# Mutating a minibinder for ribosomal protein bL21

The target is the bacterial large ribosomal subunit protein bL21.

Target sequence: MFAVIQTGGKQYKVASGDVIRVEKLAGEAGAEVVLDQVLMVGDKIGVPVVAGASVKATVVAQARGEKIIVFKKRRRQNSRRKNGHRQDLTILRITDISAG

Starting binder sequence: GEEEEEENDEIILKAFRLLRKAARLAKKGEGSKREFRRILRLLKKELKRLRKENRREFRRIYRRNVKRILKAAGMEDEEEEYIEDE

Backbone model:
Amino acid sequence: MFAVIQTGGKQYKVASGDVIRVEKLAGEAGAEVVLDQVLMVGDKIGVPVVAGASVKATVVAQARGEKIIVFKKRRRQNSRRKNGHRQDLTILRITDISAG
Amino acid sequence: GEEEEEENDEIILKAFRLLRKAARLAKKGEGSKREFRRILRLLKKELKRLRKENRREFRRIYRRNVKRILKAAGMEDEEEEYIEDE
């Protein structure tokens, strides 16, 4: 059984045991996170969310994300100031998926 | 291998977004029949790109929700176009 969750404005297909990289969430390694923005689970689709559904995950690590390149503004200019956007990421292990 | 499974996950997410968009429009009583047809045809196209096992997994949620969407949109007469008989 898989679910689709939304966090940080992005959507992720997840199953128990999966490891995903999401937009930064609070928590130290080992902390439990409950993701209540479940858009799909089992045979249910949420509009906006599936009521009563949740996904539990454990924080594996807080990681500094890869640099996101803003193509429209990078014309081979060399600047020592950050013009790109770096995104911090939280690495989660999916531990439980509840359909409610 | 594993790269193919990641590609199929992206296809599943695309299919899910299309299905949810149609479900949202149907729930709000918004959207034209033309818009529903466009969304459902794209959805059907994406499902054909899935591997056989992933397609089976998605089929139950697809059939149930497309039936609901068509009913809400007054398009029950078009069910055979989007849903195969068992």

All structures and effects on binding described here are computed predictions, and none has been measured experimentally.

## Candidate 1: R17Y/R20L/E57V

Problem: What happens when binder helices 1 and 3 trade three charged residues for more hydrophobic ones?

Solution: Predicted affinity is lower, so the starting design remains the parent sequence. Binder R17 originally hydrogen-bonds to target Q11, and E57 rests on target F2. R20 lies against target L39 and I45 while hydrogen-bonding to the target backbone at G46 and P48. Leucine's side chain cannot make such bonds, a possible cause, but the candidate cannot be placed reliably on the target.

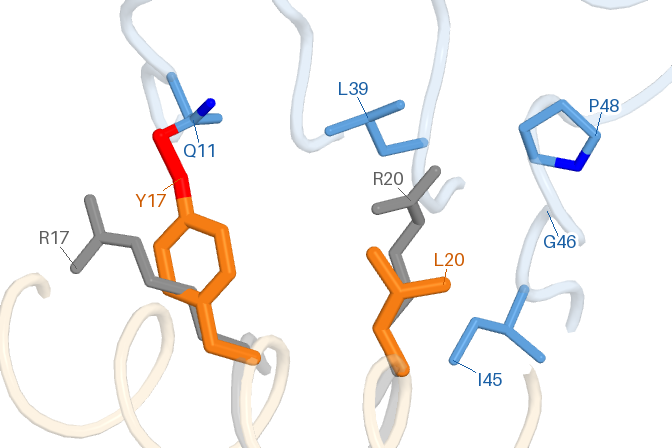
R20L and R17Y near target Q11, I45, G46 and P48, with old side chains gray, new ones orange and target residues blue. Each close-up shows one of several predicted models, with close polar atoms joined by dashes; a bond that most other predictions lack is treated as absent in the text.

## Candidate 2: L19I/E57D/N65Y

Problem: How does the binder fare with a leucine isomer in helix 1, plus a shorter acid and an aromatic ring in helix 3?

Solution: It is inferior by the score, and the mutations are dropped. Binder I19 and Y65 preserve contact with target I45, but Y65 lacks asparagine's hydrogen bond to the target D43 backbone. D57 loses target F2, perhaps through shorter reach, and binder K27 lets go of target V47.

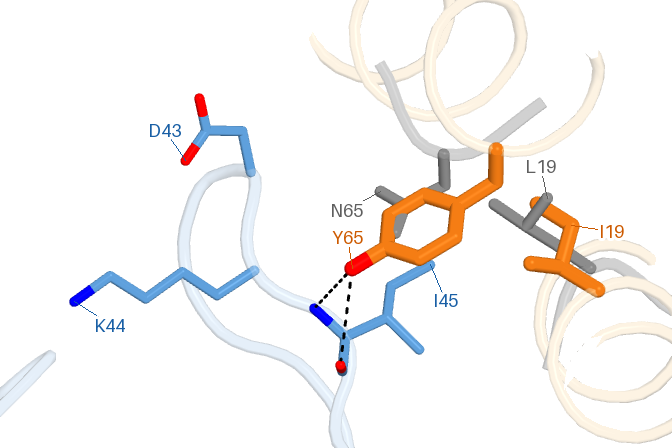
N65Y and L19I beside target D43, K44 and I45.

## Candidate 3: E10R

Problem: Does reversing this charge in binder helix 1 matter?

Solution: Predicted affinity is essentially unchanged, and the parent sequence stays. Neither side chain engages the target consistently, which probably explains the tolerance.

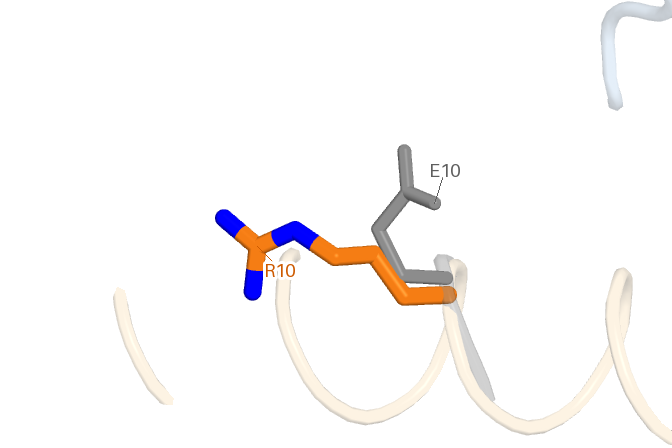
E10R, with no target residue near enough to show.

## Candidate 4: E57F/I61K/N65F

Problem: What follows from putting two phenylalanines and a lysine into binder helix 3?

Solution: The set is expected to reduce affinity sharply and is discarded. In the parent sequence, I61 nestles against target M40, D43 and I45, while E57 meets target F2 and N65 bonds to the target D43 backbone. The candidate has no dependable bound structure. Placing a charge beside hydrophobic residues while removing a hydrogen-bonding amide could account for the decline.

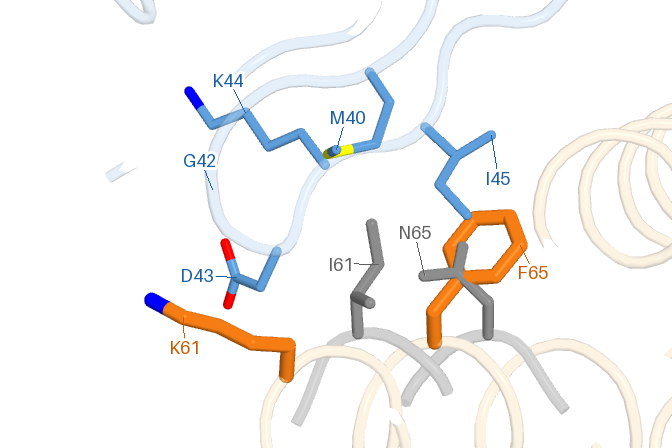
I61K and N65F near target M40, D43 and I45.

## Candidate 5: R20H

Problem: How does histidine compare with arginine at this position in binder helix 1?

Solution: The two are about level by the score, so R20 stays. H20 keeps the hydrogen bonds to the target G46 and P48 backbone and leans on target I45 and P48 instead of L39 and I45. Binder L13 also gains target Q11, and F16 gains target I45. Backbone bonding may matter more here than arginine's length.

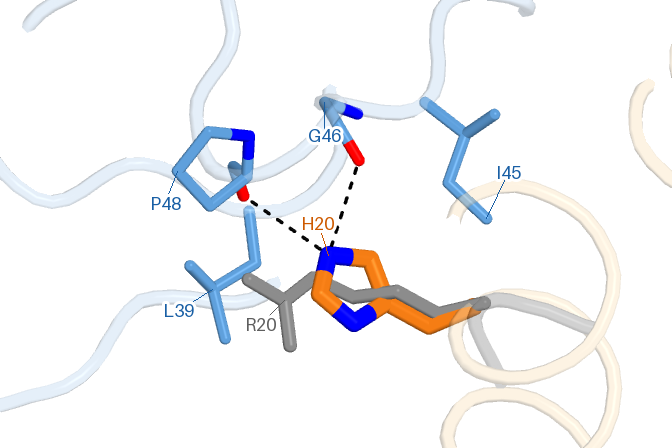
R20H among target L39, I45, G46 and P48.

## Candidate 6: E57Q

Problem: What does converting an acid to its amide do in binder helix 3?

Solution: Little change in affinity is expected, and the mutation is not adopted. Q57 still rests on target F2 and adds a hydrogen bond to its backbone, while binder F16 gains target I45. Losses may offset these gains: binder R20 leaves target L39, and N65 leaves target I45.

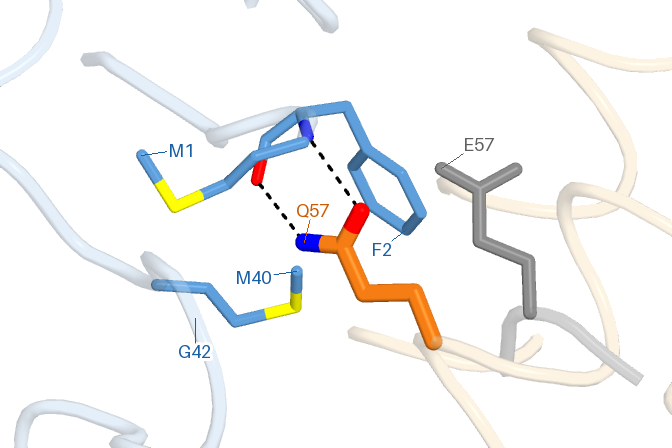
E57Q with target M1, F2, M40 and G42.

## Candidate 7: L13F/R24E/I61V

Problem: Binder helix 1 receives a ring and a charge reversal, and helix 3 a smaller branched side chain. What is the result?

Solution: Predicted affinity is lower, leaving the parent sequence in place. F13 adds target Q11 and Y12 to leucine's contacts with target V4 and K13, and E24 retains target V47. However, V61 loses target I45 here, and binder R17 loses its hydrogen bond to target Q11. The larger ring might disturb that bond, though no mutation is isolated.

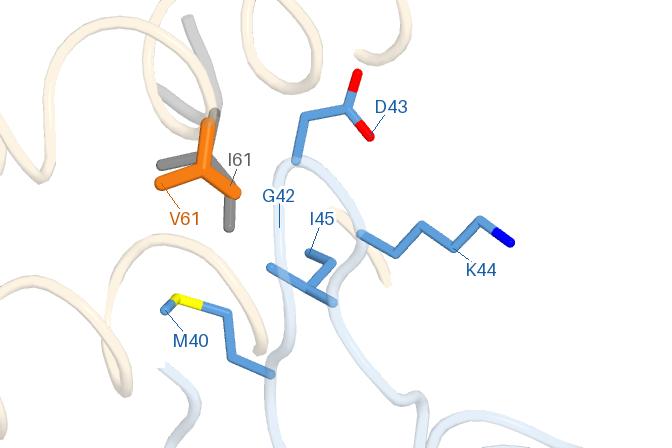
I61V facing target M40, D43 and I45.

## Candidate 8: L13N/R20K/K27L

Problem: How does binder helix 1 respond to this rearrangement of polar and hydrophobic side chains?

Solution: The candidate is far inferior by the score and is set aside. Its placement is uncertain, so only the old contacts offer clues. Asparagine may replace L13 poorly against target V4, and lysine may not reproduce R20's bonds to target G46 and P48. Leucine's side chain cannot supply K27's hydrogen bond to the target V47 backbone.

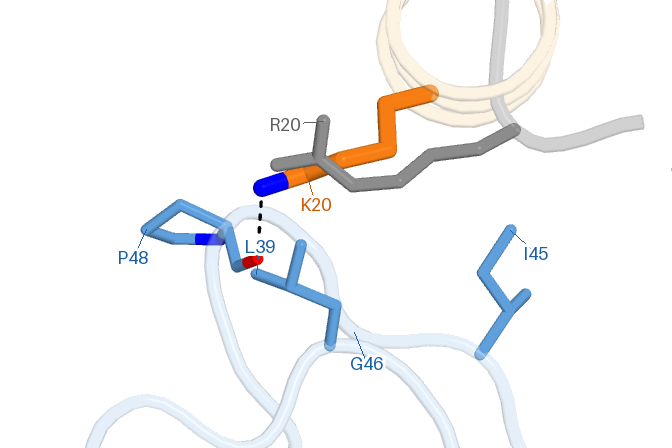
R20K near target L39, I45, G46 and P48.

## Candidate 9: L13I/F16Y/R20A

Problem: What comes of shifting a branch, adding a hydroxyl and truncating an arginine in binder helix 1?

Solution: These mutations are expected to reduce affinity and are not kept. In the parent sequence, L13 touches target V4 and K13, and F16 covers target V4, L39 and M40. A hydroxyl may suit that hydrophobic patch poorly, and alanine removes R20's hydrogen-bonding group. Without a trustworthy model of the complex, both explanations are tentative.

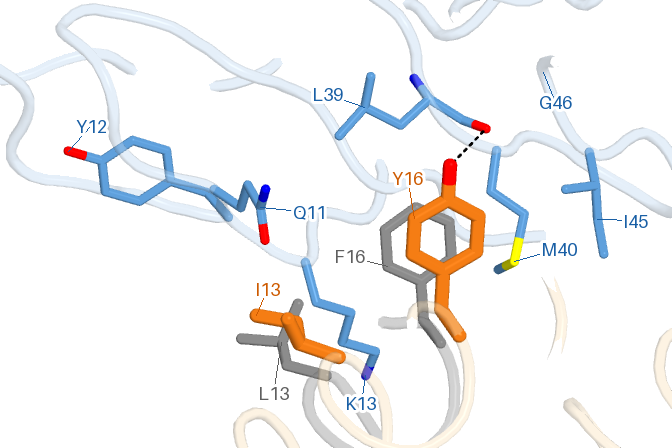
F16Y and L13I beside target K13, L39, M40 and I45.

## Candidate 10: D9N/K27E/I61V

Problem: What if binder helix 1 has one charge neutralized and another reversed, while helix 3 takes a valine?

Solution: Predicted affinity is higher, and this becomes the parent sequence. V61 preserves isoleucine's contacts with target M40, D43 and I45. N9 gives up the salt bridge to target K13, and E27 the backbone bond to target V47, each now only grazing its partner. These contacts do not explain the gain.

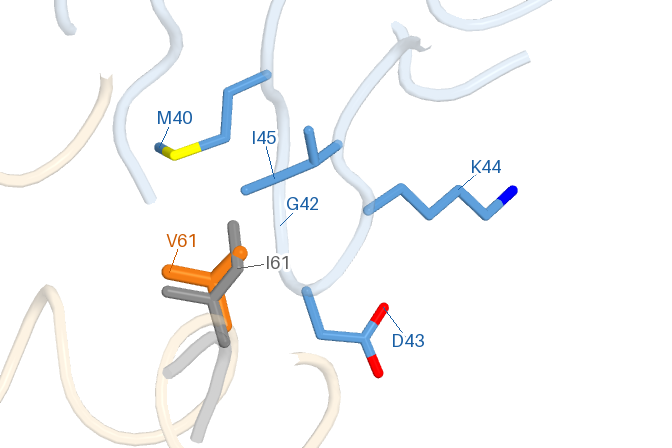
I61V alongside target M40, D43 and I45.

## Candidate 11: E27V/E57K/R60Q

Problem: How does replacing three charged residues across binder helices 1 and 3 turn out?

Solution: The result is inferior by the score, so the parent sequence stands. V27 loses a faint contact with target V47, K57 still meets target F2, and Q60, like R60, only brushes target D43. Such small contact differences leave the cause unclear.

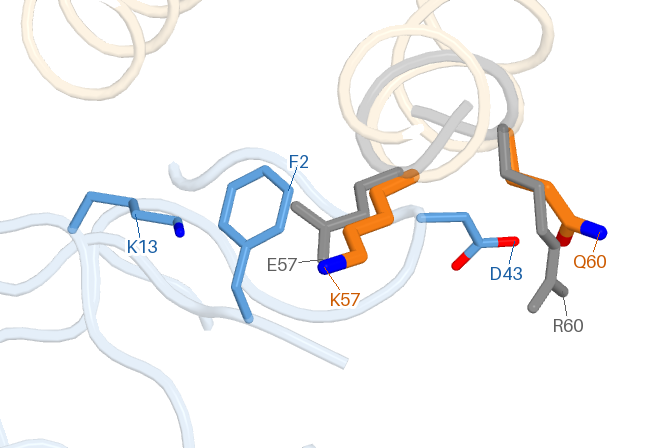
E57K and R60Q with target F2, K13 and D43.

## Candidate 12: E2A/A23V/R64K

Problem: What is the effect of alanine and valine in binder helix 1, with a swap of basic residues in helix 3?

Solution: The combination is expected to enhance affinity, and all three mutations join the parent sequence. Whereas A23 only skims target V47, the larger V23 settles against target I45. K64 maintains arginine's salt bridge with target D43, and binder position 2 has no stable contact either way. Added hydrophobic packing may contribute, but the credit cannot be divided.

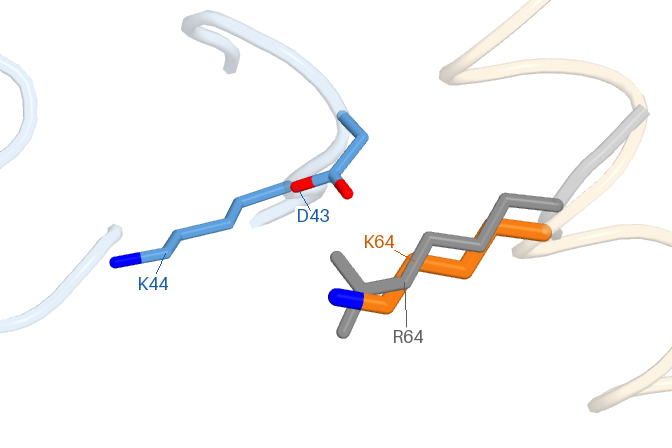
R64K next to target D43 and K44.

## Candidate 13: R24L/F58L/K64Y

Problem: How does the binder fare with new leucines in helices 1 and 3, and tyrosine replacing a helix 3 lysine?

Solution: Predicted affinity is much lower, and nothing carries forward. L24 retains target V47, but uncharged Y64 forfeits the salt bridge to target D43. L58 keeps phenylalanine's light touch on target F2 but loses that on M40. Binder F16 and V23 also lose target I45, and R20 loses target L39, suggesting a broadly loosened interface.

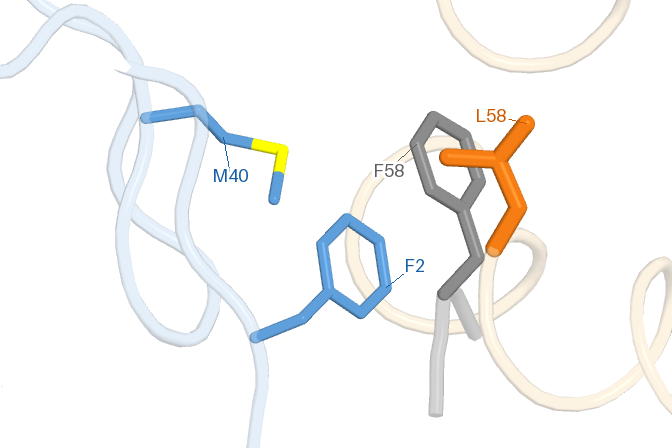
F58L near target F2 and M40.

## Candidate 14: F16N/E57M/R60Y

Problem: What happens when an amide replaces a ring in binder helix 1 and helix 3 sheds two charges?

Solution: By the score, the candidate is greatly inferior and is rejected. F16 spans target V4, L39, M40 and I45, whereas N16 reaches only V4 and M40. M57 keeps target F2, but Y60 loses the salt bridge R60 now makes with target D43. Binder R17's bond to target Q11 and V61's contact with target I45 also disappear. Reduced hydrophobic coverage is a plausible contributor.

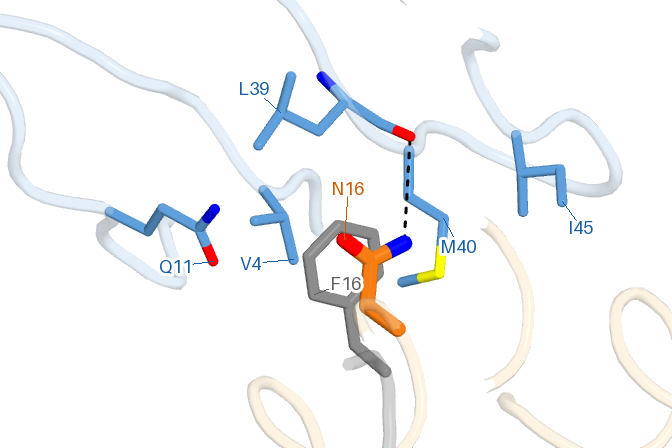
F16N among target V4, L39, M40 and I45.

## Candidate 15: A2E/R20H/A72L

Problem: What do glutamate and histidine in binder helix 1 do together with leucine in helix 3?

Solution: Predicted affinity holds roughly steady, and the parent sequence is retained. Binder positions 2 and 72 make no lasting target contact before or after. H20 again preserves the backbone bonds to target G46 and P48. Binder E27 gains contact with target V47 and R68 bonds to the target I45 backbone, without evident net benefit.

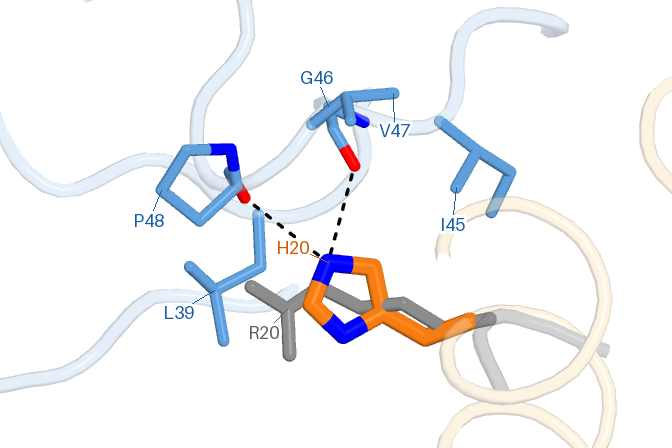
R20H beside target I45, G46, V47 and P48.

## Candidate 16: R24I

Problem: How does a branched hydrocarbon compare with this arginine in binder helix 1?

Solution: They are comparable by the score, and R24 remains. Both lie against target V47, suggesting that this contact relies on the side chain's carbons more than its charge.

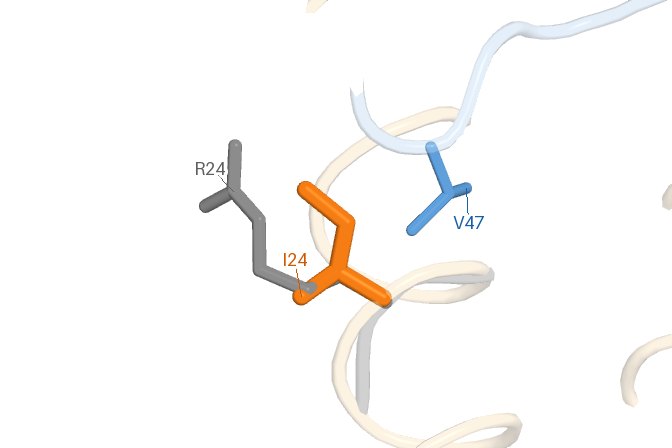
R24I next to target V47.

## Candidate 17: L43T

Problem: What does a smaller, polar side chain do in binder helix 2?

Solution: The candidate is superior by the score, so T43 enters the parent sequence. Neither residue has a persistent target contact. Elsewhere, binder R68 gains a hydrogen bond to the target I45 backbone, while V23 loses contact with that residue. The effect is presumably indirect, but the same bond brings no net gain in candidate 15, so it is an incomplete explanation.

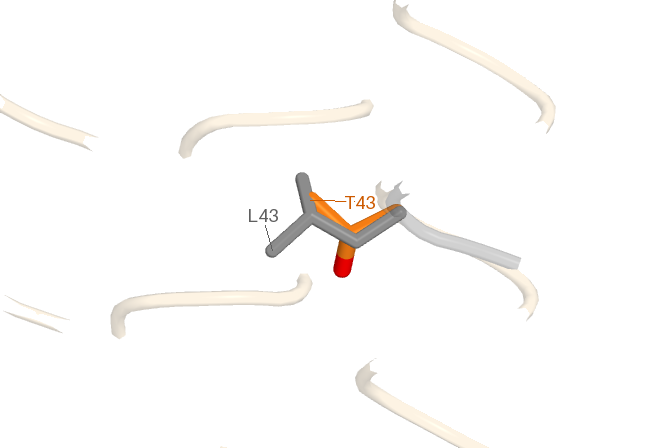
L43T, with no target residue close enough to appear.

## Candidate 18: R17I/L19M/K64V

Problem: What follows when two basic residues in binder helices 1 and 3 become hydrophobic and a leucine becomes methionine?

Solution: The mutations are expected to reduce affinity and are left out. M19 preserves contact with target I45, but I17 loses the hydrogen bond to target Q11. V64 touches target D43, as binder R60 now does, yet cannot form lysine's salt bridge. Packing alone seems not to replace these polar interactions.

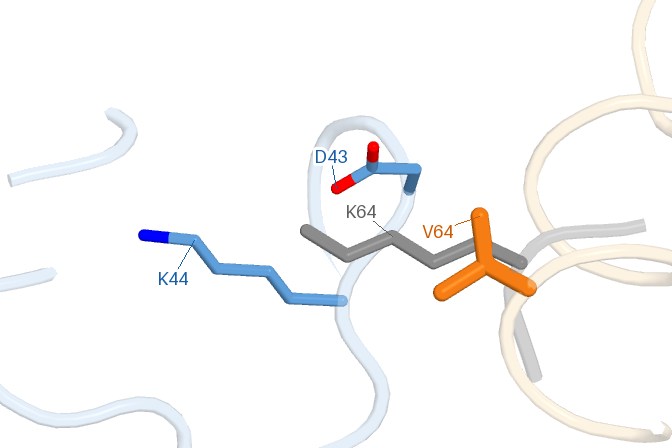
K64V beside target D43 and K44.

## The resulting design

The best design overall is candidate 17, which carries E2A/D9N/A23V/K27E/L43T/I61V/R64K. Its predicted affinity is far higher than the starting design's, and its interface is modeled with confidence.

Final binder sequence: GAEEEEENNEIILKAFRLLRKAVRLAEKGEGSKREFRRILRLTKKELKRLRKENRREFRRVYRKNVKRILKAAGMEDEEEEYIEDE

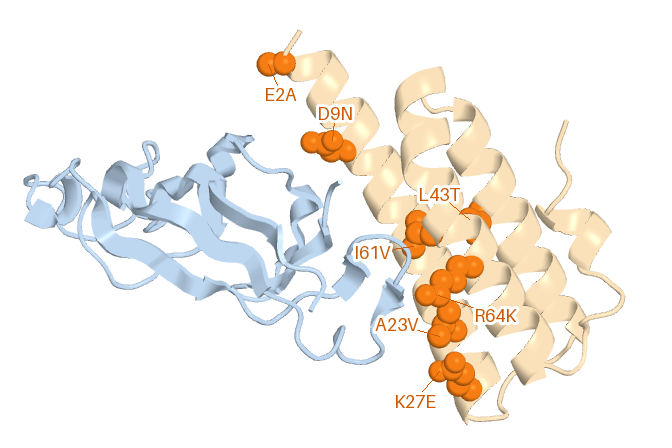
The whole final complex, with the target pale blue, the binder pale orange and side chains that differ from the start as orange spheres.

## What this target wants from a binder

The predictions favor hydrophobic coverage of the target's strand residues V4, L39, M40 and I45, supplied by binder helices 1 and 3. Binder F16 spans all four, supported by L13, L19 and a branched hydrophobic residue at 61. At the edges, binder I12, E57 and F58 meet target F2, while V23 and R24 meet target V47. Isoleucine serves about as well at 24.

They also favor polar partners around this patch. Arginine or histidine at binder position 20 bonds to the target G46 and P48 backbone, and a basic residue at 64 pairs with target D43. In the final model, binder N9 and R17 hydrogen-bond to target K13 and Q11, respectively, and binder N65 and R68 to the target backbone at D43 and I45.

The predictions disfavor combinations that put polar side chains at binder positions 13, 16 or 61, or remove the polar bonds at 17, 20, 64 or 65. Those warnings come from grouped mutations, so each position's share remains uncertain. Threonine is favored over leucine at binder position 43, showing that residues outside the interface also deserve attention.